Designing a nanobody against MazF

The target is the mRNA interferase MazF from Pseudonocardiaceae: MSPLRGEIWDTNRPHLTQVLVVSGGMYNALPDVPQVLVVPVVQDDFPGGWSVAVGEGSFAVVDRISPFRKAWLTKQKRRVDTGALTDVNNALFKILATE

The starting binder is a nanobody of 118 residues: QVQLVESGGGLVQPGGSLRLSCVDSRSGLYLRTPNWYRQAPGKERELVAALGSDGKTNYADSVKGRFTISRDNAKNTVYLQMRDLKPEDTAVYYCNLVDIMYDEESPWGQGTQVTVSS

Computed backbone of the complex, before any changes:
Amino acid sequence: MSPLRGEIWDTNRPHLTQVLVVSGGMYNALPDVPQVLVVPVVQDDFPGGWSVAVGEGSFAVVDRISPFRKAWLTKQKRRVDTGALTDVNNALFKILATE
Amino acid sequence: QVQLVESGGGLVQPGGSLRLSCVDSRSGLYLRTPNWYRQAPGKERELVAALGSDGKTNYADSVKGRFTISRDNAKNTVYLQMRDLKPEDTAVYYCNLVDIMYDEESPWGQGTQVTVSS
Repeated sequence: MSPLRGEIWDTNRPHLTQVLVVSGGMYNALPDVPQVLVVPVVQDDFPGGWSVAVGEGSFAVVDRISPFRKAWLTKQKRRVDTGALTDVNNALFKILATE
Repeated sequence: QVQLVESGGGLVQPGGSLRLSCVDSRSGLYLRTPNWYRQAPGKERELVAALGSDGKTNYADSVKGRFTISRDNAKNTVYLQMRDLKPEDTAVYYCNLVDIMYDEESPWGQGTQVTVSS
């Protein structure tokens, strides 16, 4: 099943245990694209940069947006609420804005 | 380039305690998981302790319950608290930092010698 934007997934990576999917459903569903765009999800005492609270003591580190192989996603854990996802979008817009 | 400096080693009797420190004054601990390794003479470097981005710790079985990894983000310092030290803990101890996105390790420092003997 294709990952959806706003979902937090466990990963098979040794050091990055959770990510938030931030790419949209049309991109995520493309059959020839082996990746989605994610941001790391970390706990509250981890030194992060531009972080947004996403519930359960977790923070999305939005300035580390990155391609991430679909095959590295192991289990969908939850979906962030609309308010948290709006905060993530706003942080990304601030990072990407040029003027 | 990240440059880590380990300290706090020394000579200690069995049952004693030491606290190792590892300092990075440049980029700090930002988005990196700290790890402690050790290397005894004639042996391979082995992982001793790790502190994950999820806040969970992982310890080698031989040190579990005796060693505690921690960090002070304000000082960009990683600690390894060692208690109930045994002769088999004798080694050079190294820290490193791993970038959580790409699993890229910092270069090794000089390490700090821990010697446990009567």

The site on MazF combines strand residues P40, V42, S51, V61 and S66 with loop residues R13, P14, H15, L16, T17, Q43, D44, F46 and R64. The nanobody meets it with its three binding loops, CDR1, CDR2 and CDR3, and a little of its framework. Numbering runs sequentially along each chain and follows no antibody scheme.

Every structure and outcome here is computed, and none is measured. Each step makes a mutation in the binder and compares the result with the working design, the best one so far.

1. Does P34A, in CDR1, hurt or help binding to the target? It is predicted to help. Neither proline nor alanine holds a steady contact with MazF, but things shift around them. The binder's T33 comes to rest against target H15, while hydrogen bonds are lost from binder Y30 to target D63 and from binder S53 to the backbone of target H15. Removing proline's rigid ring may let the loop settle differently, though the contacts alone do not explain the gain. P34A enters the working design.

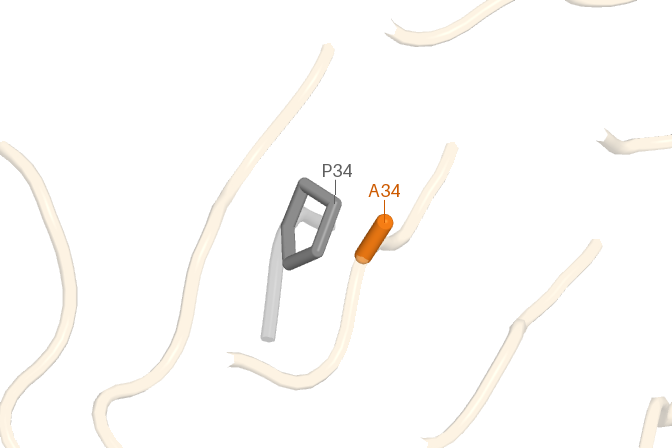
P34A, with no target residue near enough to draw; close-ups show the old side chain in gray, the new one in orange and target residues in blue. Here and below, any dashes link polar atoms that lie close in one sampled model; a bond that most other predictions lack is treated as absent in the text.

2. True or false: I100E, in CDR3, strengthens binding. False; predicted binding gets much weaker. Isoleucine lies against the target's H15 and L16, whereas the glutamate variant cannot be placed reliably on MazF. The likely trouble is that a charged group is costly to strip of water and offers little to a leucine neighbor. I100 stays.

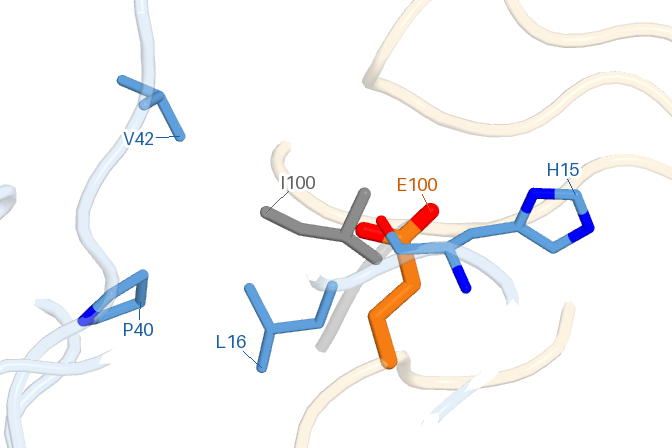
I100E beside target H15, L16, P40 and V42.

3. Does M101Q, in CDR3, weaken or strengthen the association with the target? It strengthens the modelled association. Methionine touches the target's L16, P40 and R64. Glutamine keeps those contacts and adds hydrogen bonds to target S66 and to both the side chain and backbone of R64. With a similar reach and an amide at its tip, it appears to satisfy polar groups that methionine leaves unpaired. M101Q is carried forward.

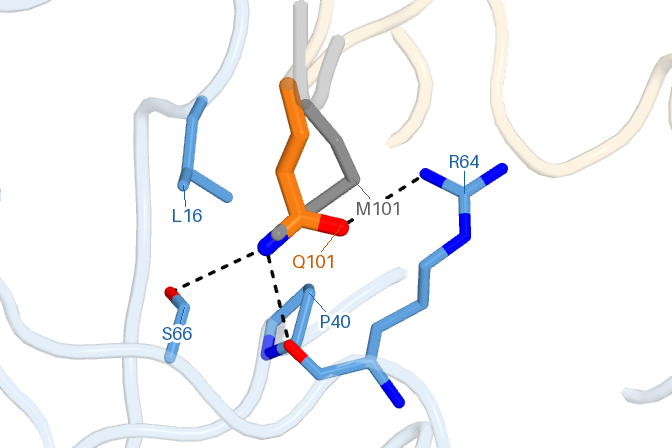
M101Q among target L16, P40, R64 and S66.

4. Would L31W, in CDR1, hurt or help? The prediction is that it hurts. Leucine nestles against the target's V61 and R64; tryptophan keeps R64 but trades V61 for F46. In the framework, binder N73 leaves target D44 and hydrogen-bonds to the backbone of D45. The large ring probably fits poorly beside V61, and its new aromatic neighbor does not seem to compensate. The working design keeps L31.

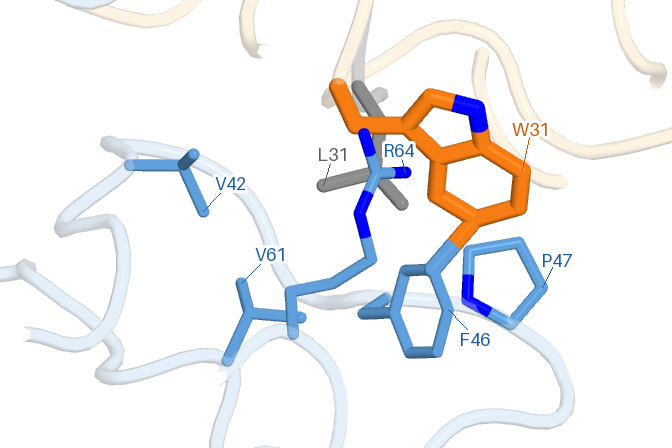
L31W with target V42, F46, P47, V61 and R64.

5. True or false: T33W, in CDR1, improves binding. False; computed binding falls sharply. Threonine both leans on the target's H15 and hydrogen-bonds to it. Tryptophan still touches that histidine, but the hydrogen bond is gone, and so much extra bulk may be hard to accommodate. T33 remains.

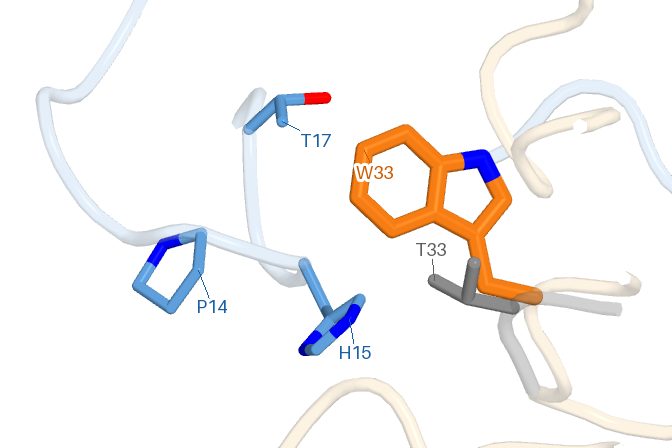
T33W near target P14, H15 and T17.

6. Does D103E, in CDR3, loosen or tighten the association? It is expected to tighten it. Aspartate pairs with the target's R13 in the starting design, but in the working design it has no steady partner. Glutamate forms a salt bridge with that arginine. The charge is the same, so the extra methylene plausibly supplies the reach that is missing. The working design now carries P34A+M101Q+D103E.

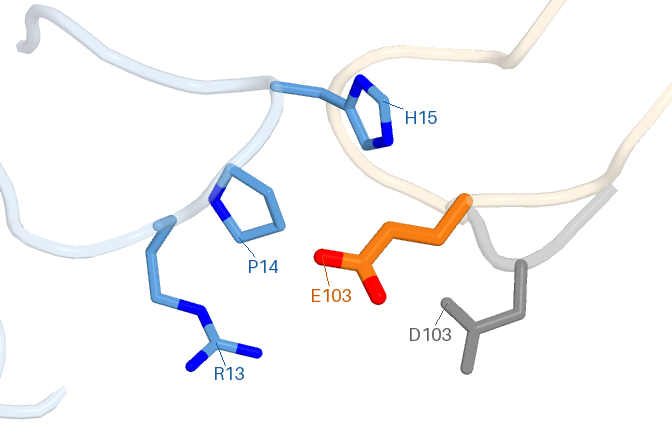
D103E alongside target R13, P14 and H15.

7. Does I100V, in CDR3, hurt or help binding? It hurts, according to the prediction. Valine, like isoleucine, touches the target's H15 and L16 and makes a backbone-to-backbone hydrogen bond with L16. With the same partners, the contacts do not account for the loss. One possibility is that a side chain shorter by one carbon fills the space less snugly. Isoleucine is retained.

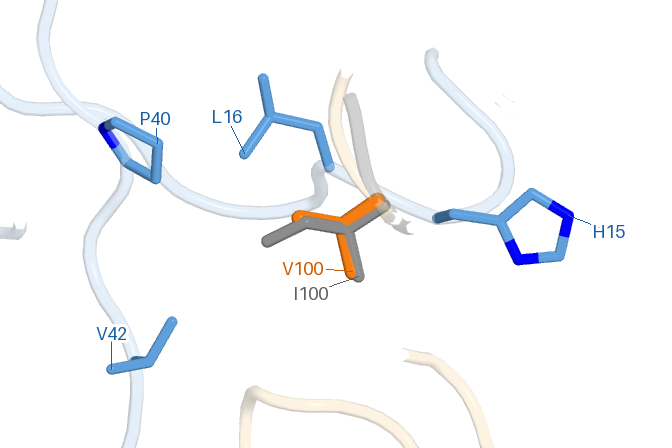
I100V beside target H15, L16, P40 and V42.

8. True or false: D99S, in CDR3, strengthens binding. False; binding is predicted to be far weaker. Aspartate forms a salt bridge with the target's R64, and with serine in its place no trustworthy arrangement of the complex emerges. A short, neutral hydroxyl cannot balance the arginine's charge, which suggests that the ion pair helps anchor the loop. D99 stays.

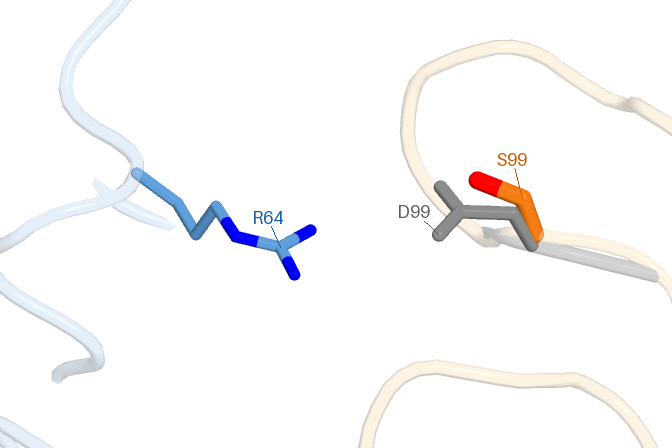
D99S facing target R64.

9. Does Q101M, a return to the original CDR3 residue, weaken or strengthen the association? It weakens it in the model. In the working design, glutamine rests against the target's R64 and hydrogen-bonds to its side chain, its backbone and S66. Methionine touches target L16, P40 and R64 but makes none of those bonds, and binder I100 also loses its backbone bond to target L16. This agrees with step 3: the amide seems to be worth more here than nonpolar contact alone. Q101 is kept.

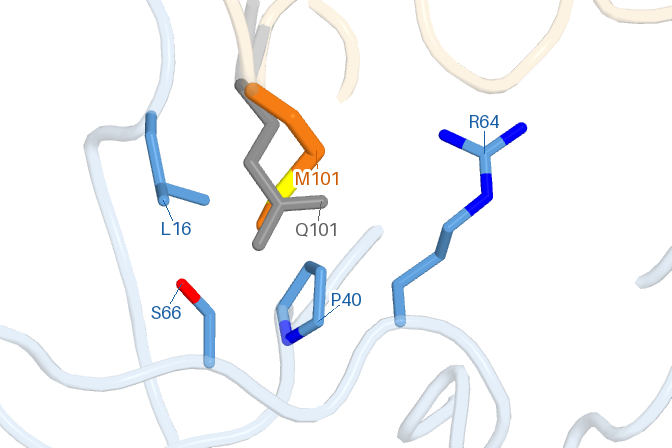
Q101M among target L16, P40, R64 and S66.

10. Would Q101D, at the same position, hurt or help? It is predicted to hurt badly. Glutamine has its hydrogen bonds to the target's R64 and S66, while the aspartate variant finds no dependable placement. An acid might look attractive next to an arginine, but aspartate is shorter than either glutamine or methionine, cannot donate a hydrogen bond from its charged side chain, and adds negative charge close to the binder's own D99. Any of these could contribute. Glutamine remains.

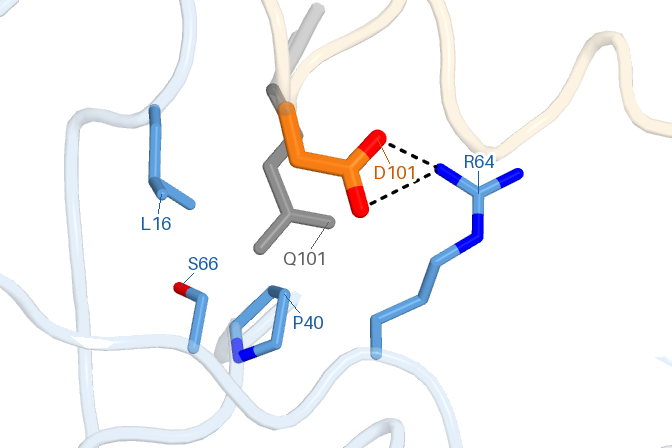
Q101D with target L16, P40, R64 and S66.

11. True or false: T33V, in CDR1, improves binding. False; the modelled binding gets weaker. Valine has nearly the shape of threonine, with a methyl in place of the hydroxyl. It keeps the contact with the target's H15 but loses the hydrogen bond, and binder N73 also loses its hydrogen bond to target D44. Shape alone appears insufficient, so T33 stays.

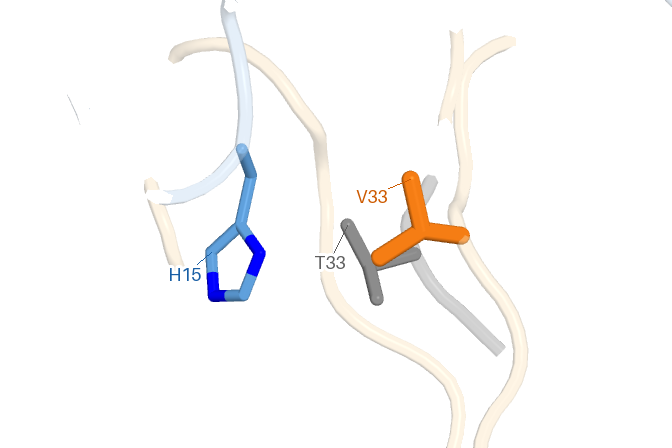
T33V next to target H15.

12. Does D99Q, in CDR3, weaken or strengthen the association? It greatly weakens the predicted association. Where aspartate makes a salt bridge, glutamine only grazes the target's R64. Binder Q101 gains contact with target P40, and binder E103 with target P14, but Q101 loses its hydrogen bond to target S66. Together with serine, this suggests that a neutral polar group is no substitute for the charge. The working design keeps D99.

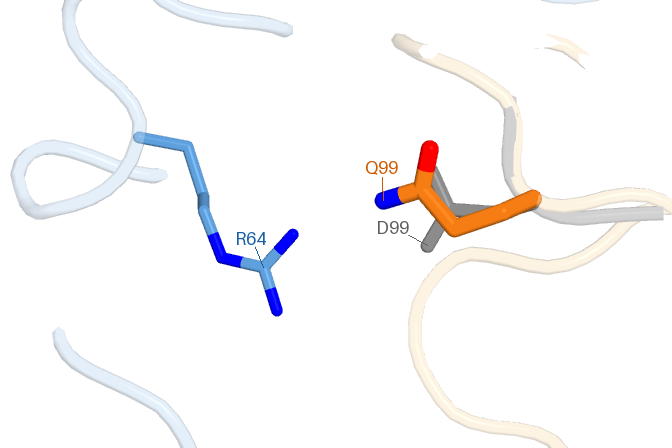
D99Q facing target R64.

13. Does T33S, in CDR1, hurt or help binding? It is expected to hurt. Serine preserves the hydrogen bond to the target's H15 but, lacking threonine's methyl, no longer sits closely against it. This is the complement of valine: each keeps one part of threonine's interaction, and each falls short. Both parts seem to count, and T33 is retained.

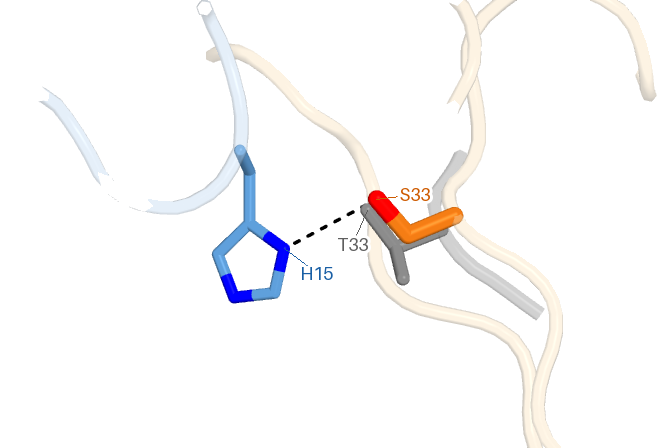
T33S next to target H15.

14. True or false: T33R, again in CDR1, strengthens binding. False; predicted binding drops steeply. Arginine touches the target's H15 without reproducing threonine's hydrogen bond. Valine loses that bond too, at a smaller cost, so the heavier losses with arginine and tryptophan probably reflect their size, with arginine's charge a possible further burden. Threonine stays.

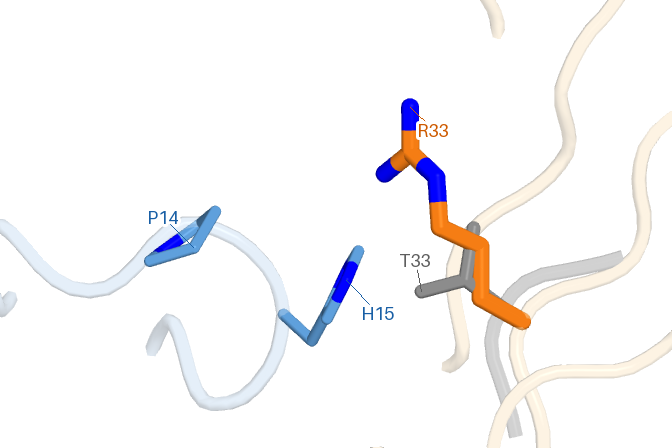
T33R near target P14 and H15.

15. Does L31R, in CDR1, loosen or tighten the association? In the model it loosens it greatly. Leucine contacts the target's V61 and R64, whereas arginine loses V61 and brings a positive charge close to R64. Binder Y30 shifts from target F46 to V61, and the framework's R71 loses its salt bridge with target D44. Repulsion between like charges, added to the lost nonpolar contact, is a likely cause. L31 remains.

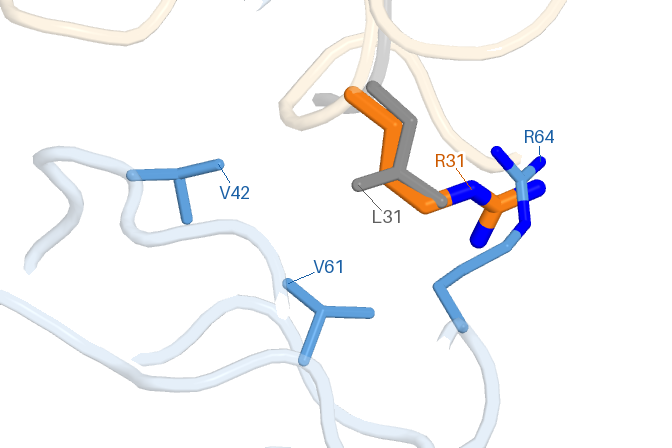
L31R with target V42, V61 and R64.

16. Would D99Y, in CDR3, hurt or help? The computed effect is a large loss of binding. The salt bridge to the target's R64 needs an acid, and the tyrosine variant yields no convincing bound structure. Aromatic rings can stack with arginine, but there is no sign of that rescuing this design. Serine, glutamine and tyrosine differ widely in size and all lack the negative charge, which points to charge as the common cause. D99 is kept.

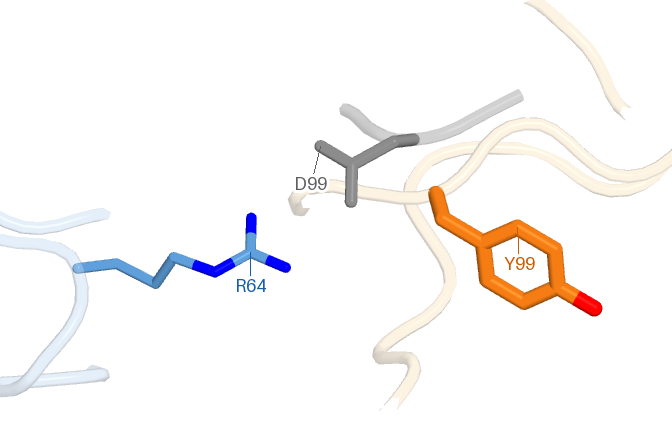
D99Y and target R64, with the variant laid onto the earlier design's pose.

17. True or false: L31N, in CDR1, improves binding. False; binding is expected to be much weaker. Leucine covers the target's V61 and lies along R64, while with asparagine the binder's position on MazF becomes uncertain. Asparagine is close to leucine in size but polar. Since nonpolar tryptophan costs less than arginine or asparagine, this spot seems to call for a hydrophobic side chain, with leucine the best fit of those tried. It stays.

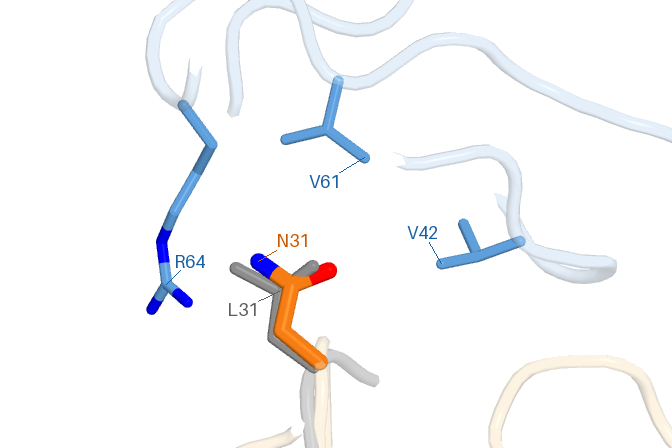
L31N with target V42, V61 and R64.

18. Does G55Q, in CDR2, weaken or strengthen the association? It does neither; predicted binding is essentially unchanged. Glycine only brushes the target's Q43, while glutamine lies against it and hydrogen-bonds to its backbone. Meanwhile, binder Y30 moves from target F46 to V61. The new contacts may be offset by that shift or by the cost of ordering a flexible side chain. G55 remains in the working design.

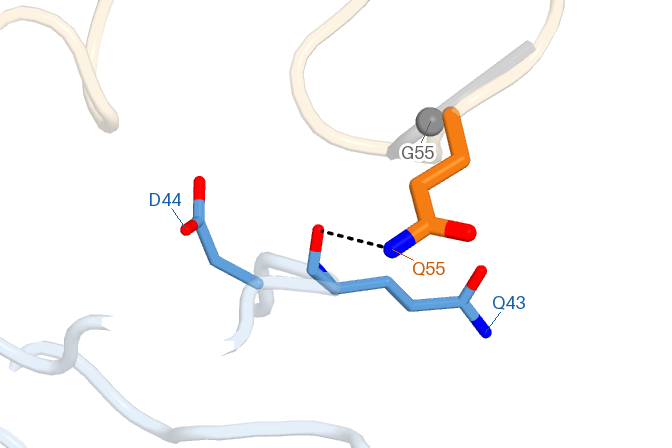
G55Q near target Q43 and D44.

19. Does D54P, in CDR2, hurt or help binding? It is predicted to hurt. Aspartate hydrogen-bonds to the target's T17; proline gives that up and touches target Q43 instead. Next door, binder S53 loses its backbone-to-backbone bond with Q43. Binder Y30 also leaves target F46 for P47 and G48, hydrogen-bonding to the backbone of G48. Proline's restricted geometry may reshape the loop at the expense of its hydrogen bonds. D54 stays.

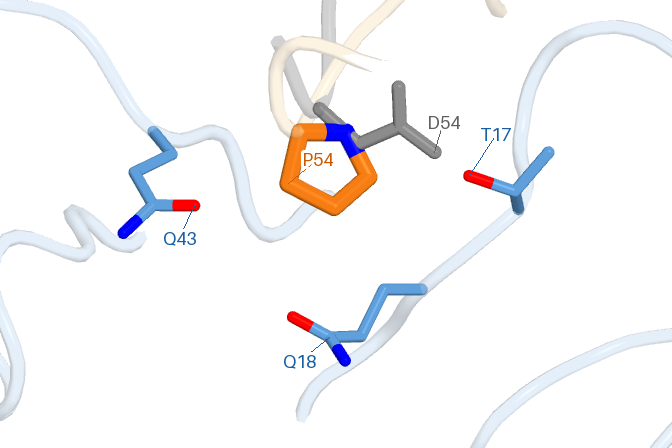
D54P among target T17, Q18 and Q43.

The best design overall is P34A+M101Q+D103E: QVQLVESGGGLVQPGGSLRLSCVDSRSGLYLRTANWYRQAPGKERELVAALGSDGKTNYADSVKGRFTISRDNAKNTVYLQMRDLKPEDTAVYYCNLVDIQYEEESPWGQGTQVTVSS

It is predicted to bind much better than the starting nanobody, although its modelled interface is only moderately certain.

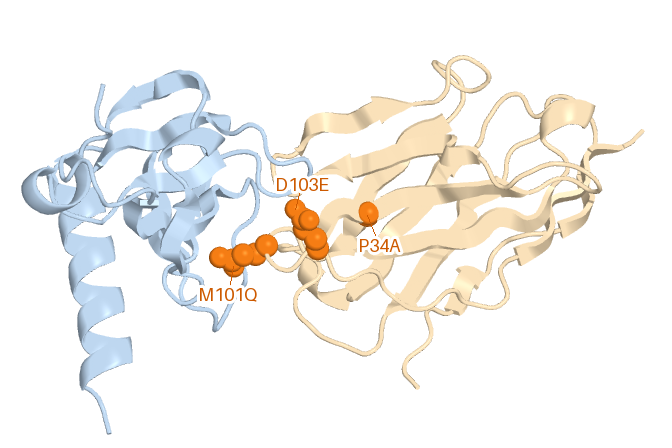
The whole final complex, with the target in pale blue, the binder in pale orange and the side chains that differ from the start as orange spheres.

So what does MazF want from a binder? The predictions favor an interface built around the target's R64 and its H15 and L16 pair. At R64, they favor an acid at binder position 99, a glutamine at 101 that also hydrogen-bonds to target S66, and a leucine at 31 that also covers target V61. At H15 and L16, they favor isoleucine at binder position 100, with threonine at 33 offering H15 both a hydroxyl and a methyl. Glutamate suits 103, where it reaches target R13, and alanine is preferred to proline at 34, apparently for indirect reasons.

In CDR2, the predictions favor keeping binder D54 bonded to target T17 and the backbone of binder S53 paired with target Q43, while glutamine at 55 brings no clear benefit. Binder Y30, R71, N73, V98 and Y102 also touch the target, but they are never varied, so their worth is untested.

The predictions weigh most heavily against removing the charge at 99, putting glutamate at 100 or aspartate at 101, crowding 33 with a large side chain, and making 31 polar or positive. Even conservative trims such as I100V and T33S are expected to cost binding.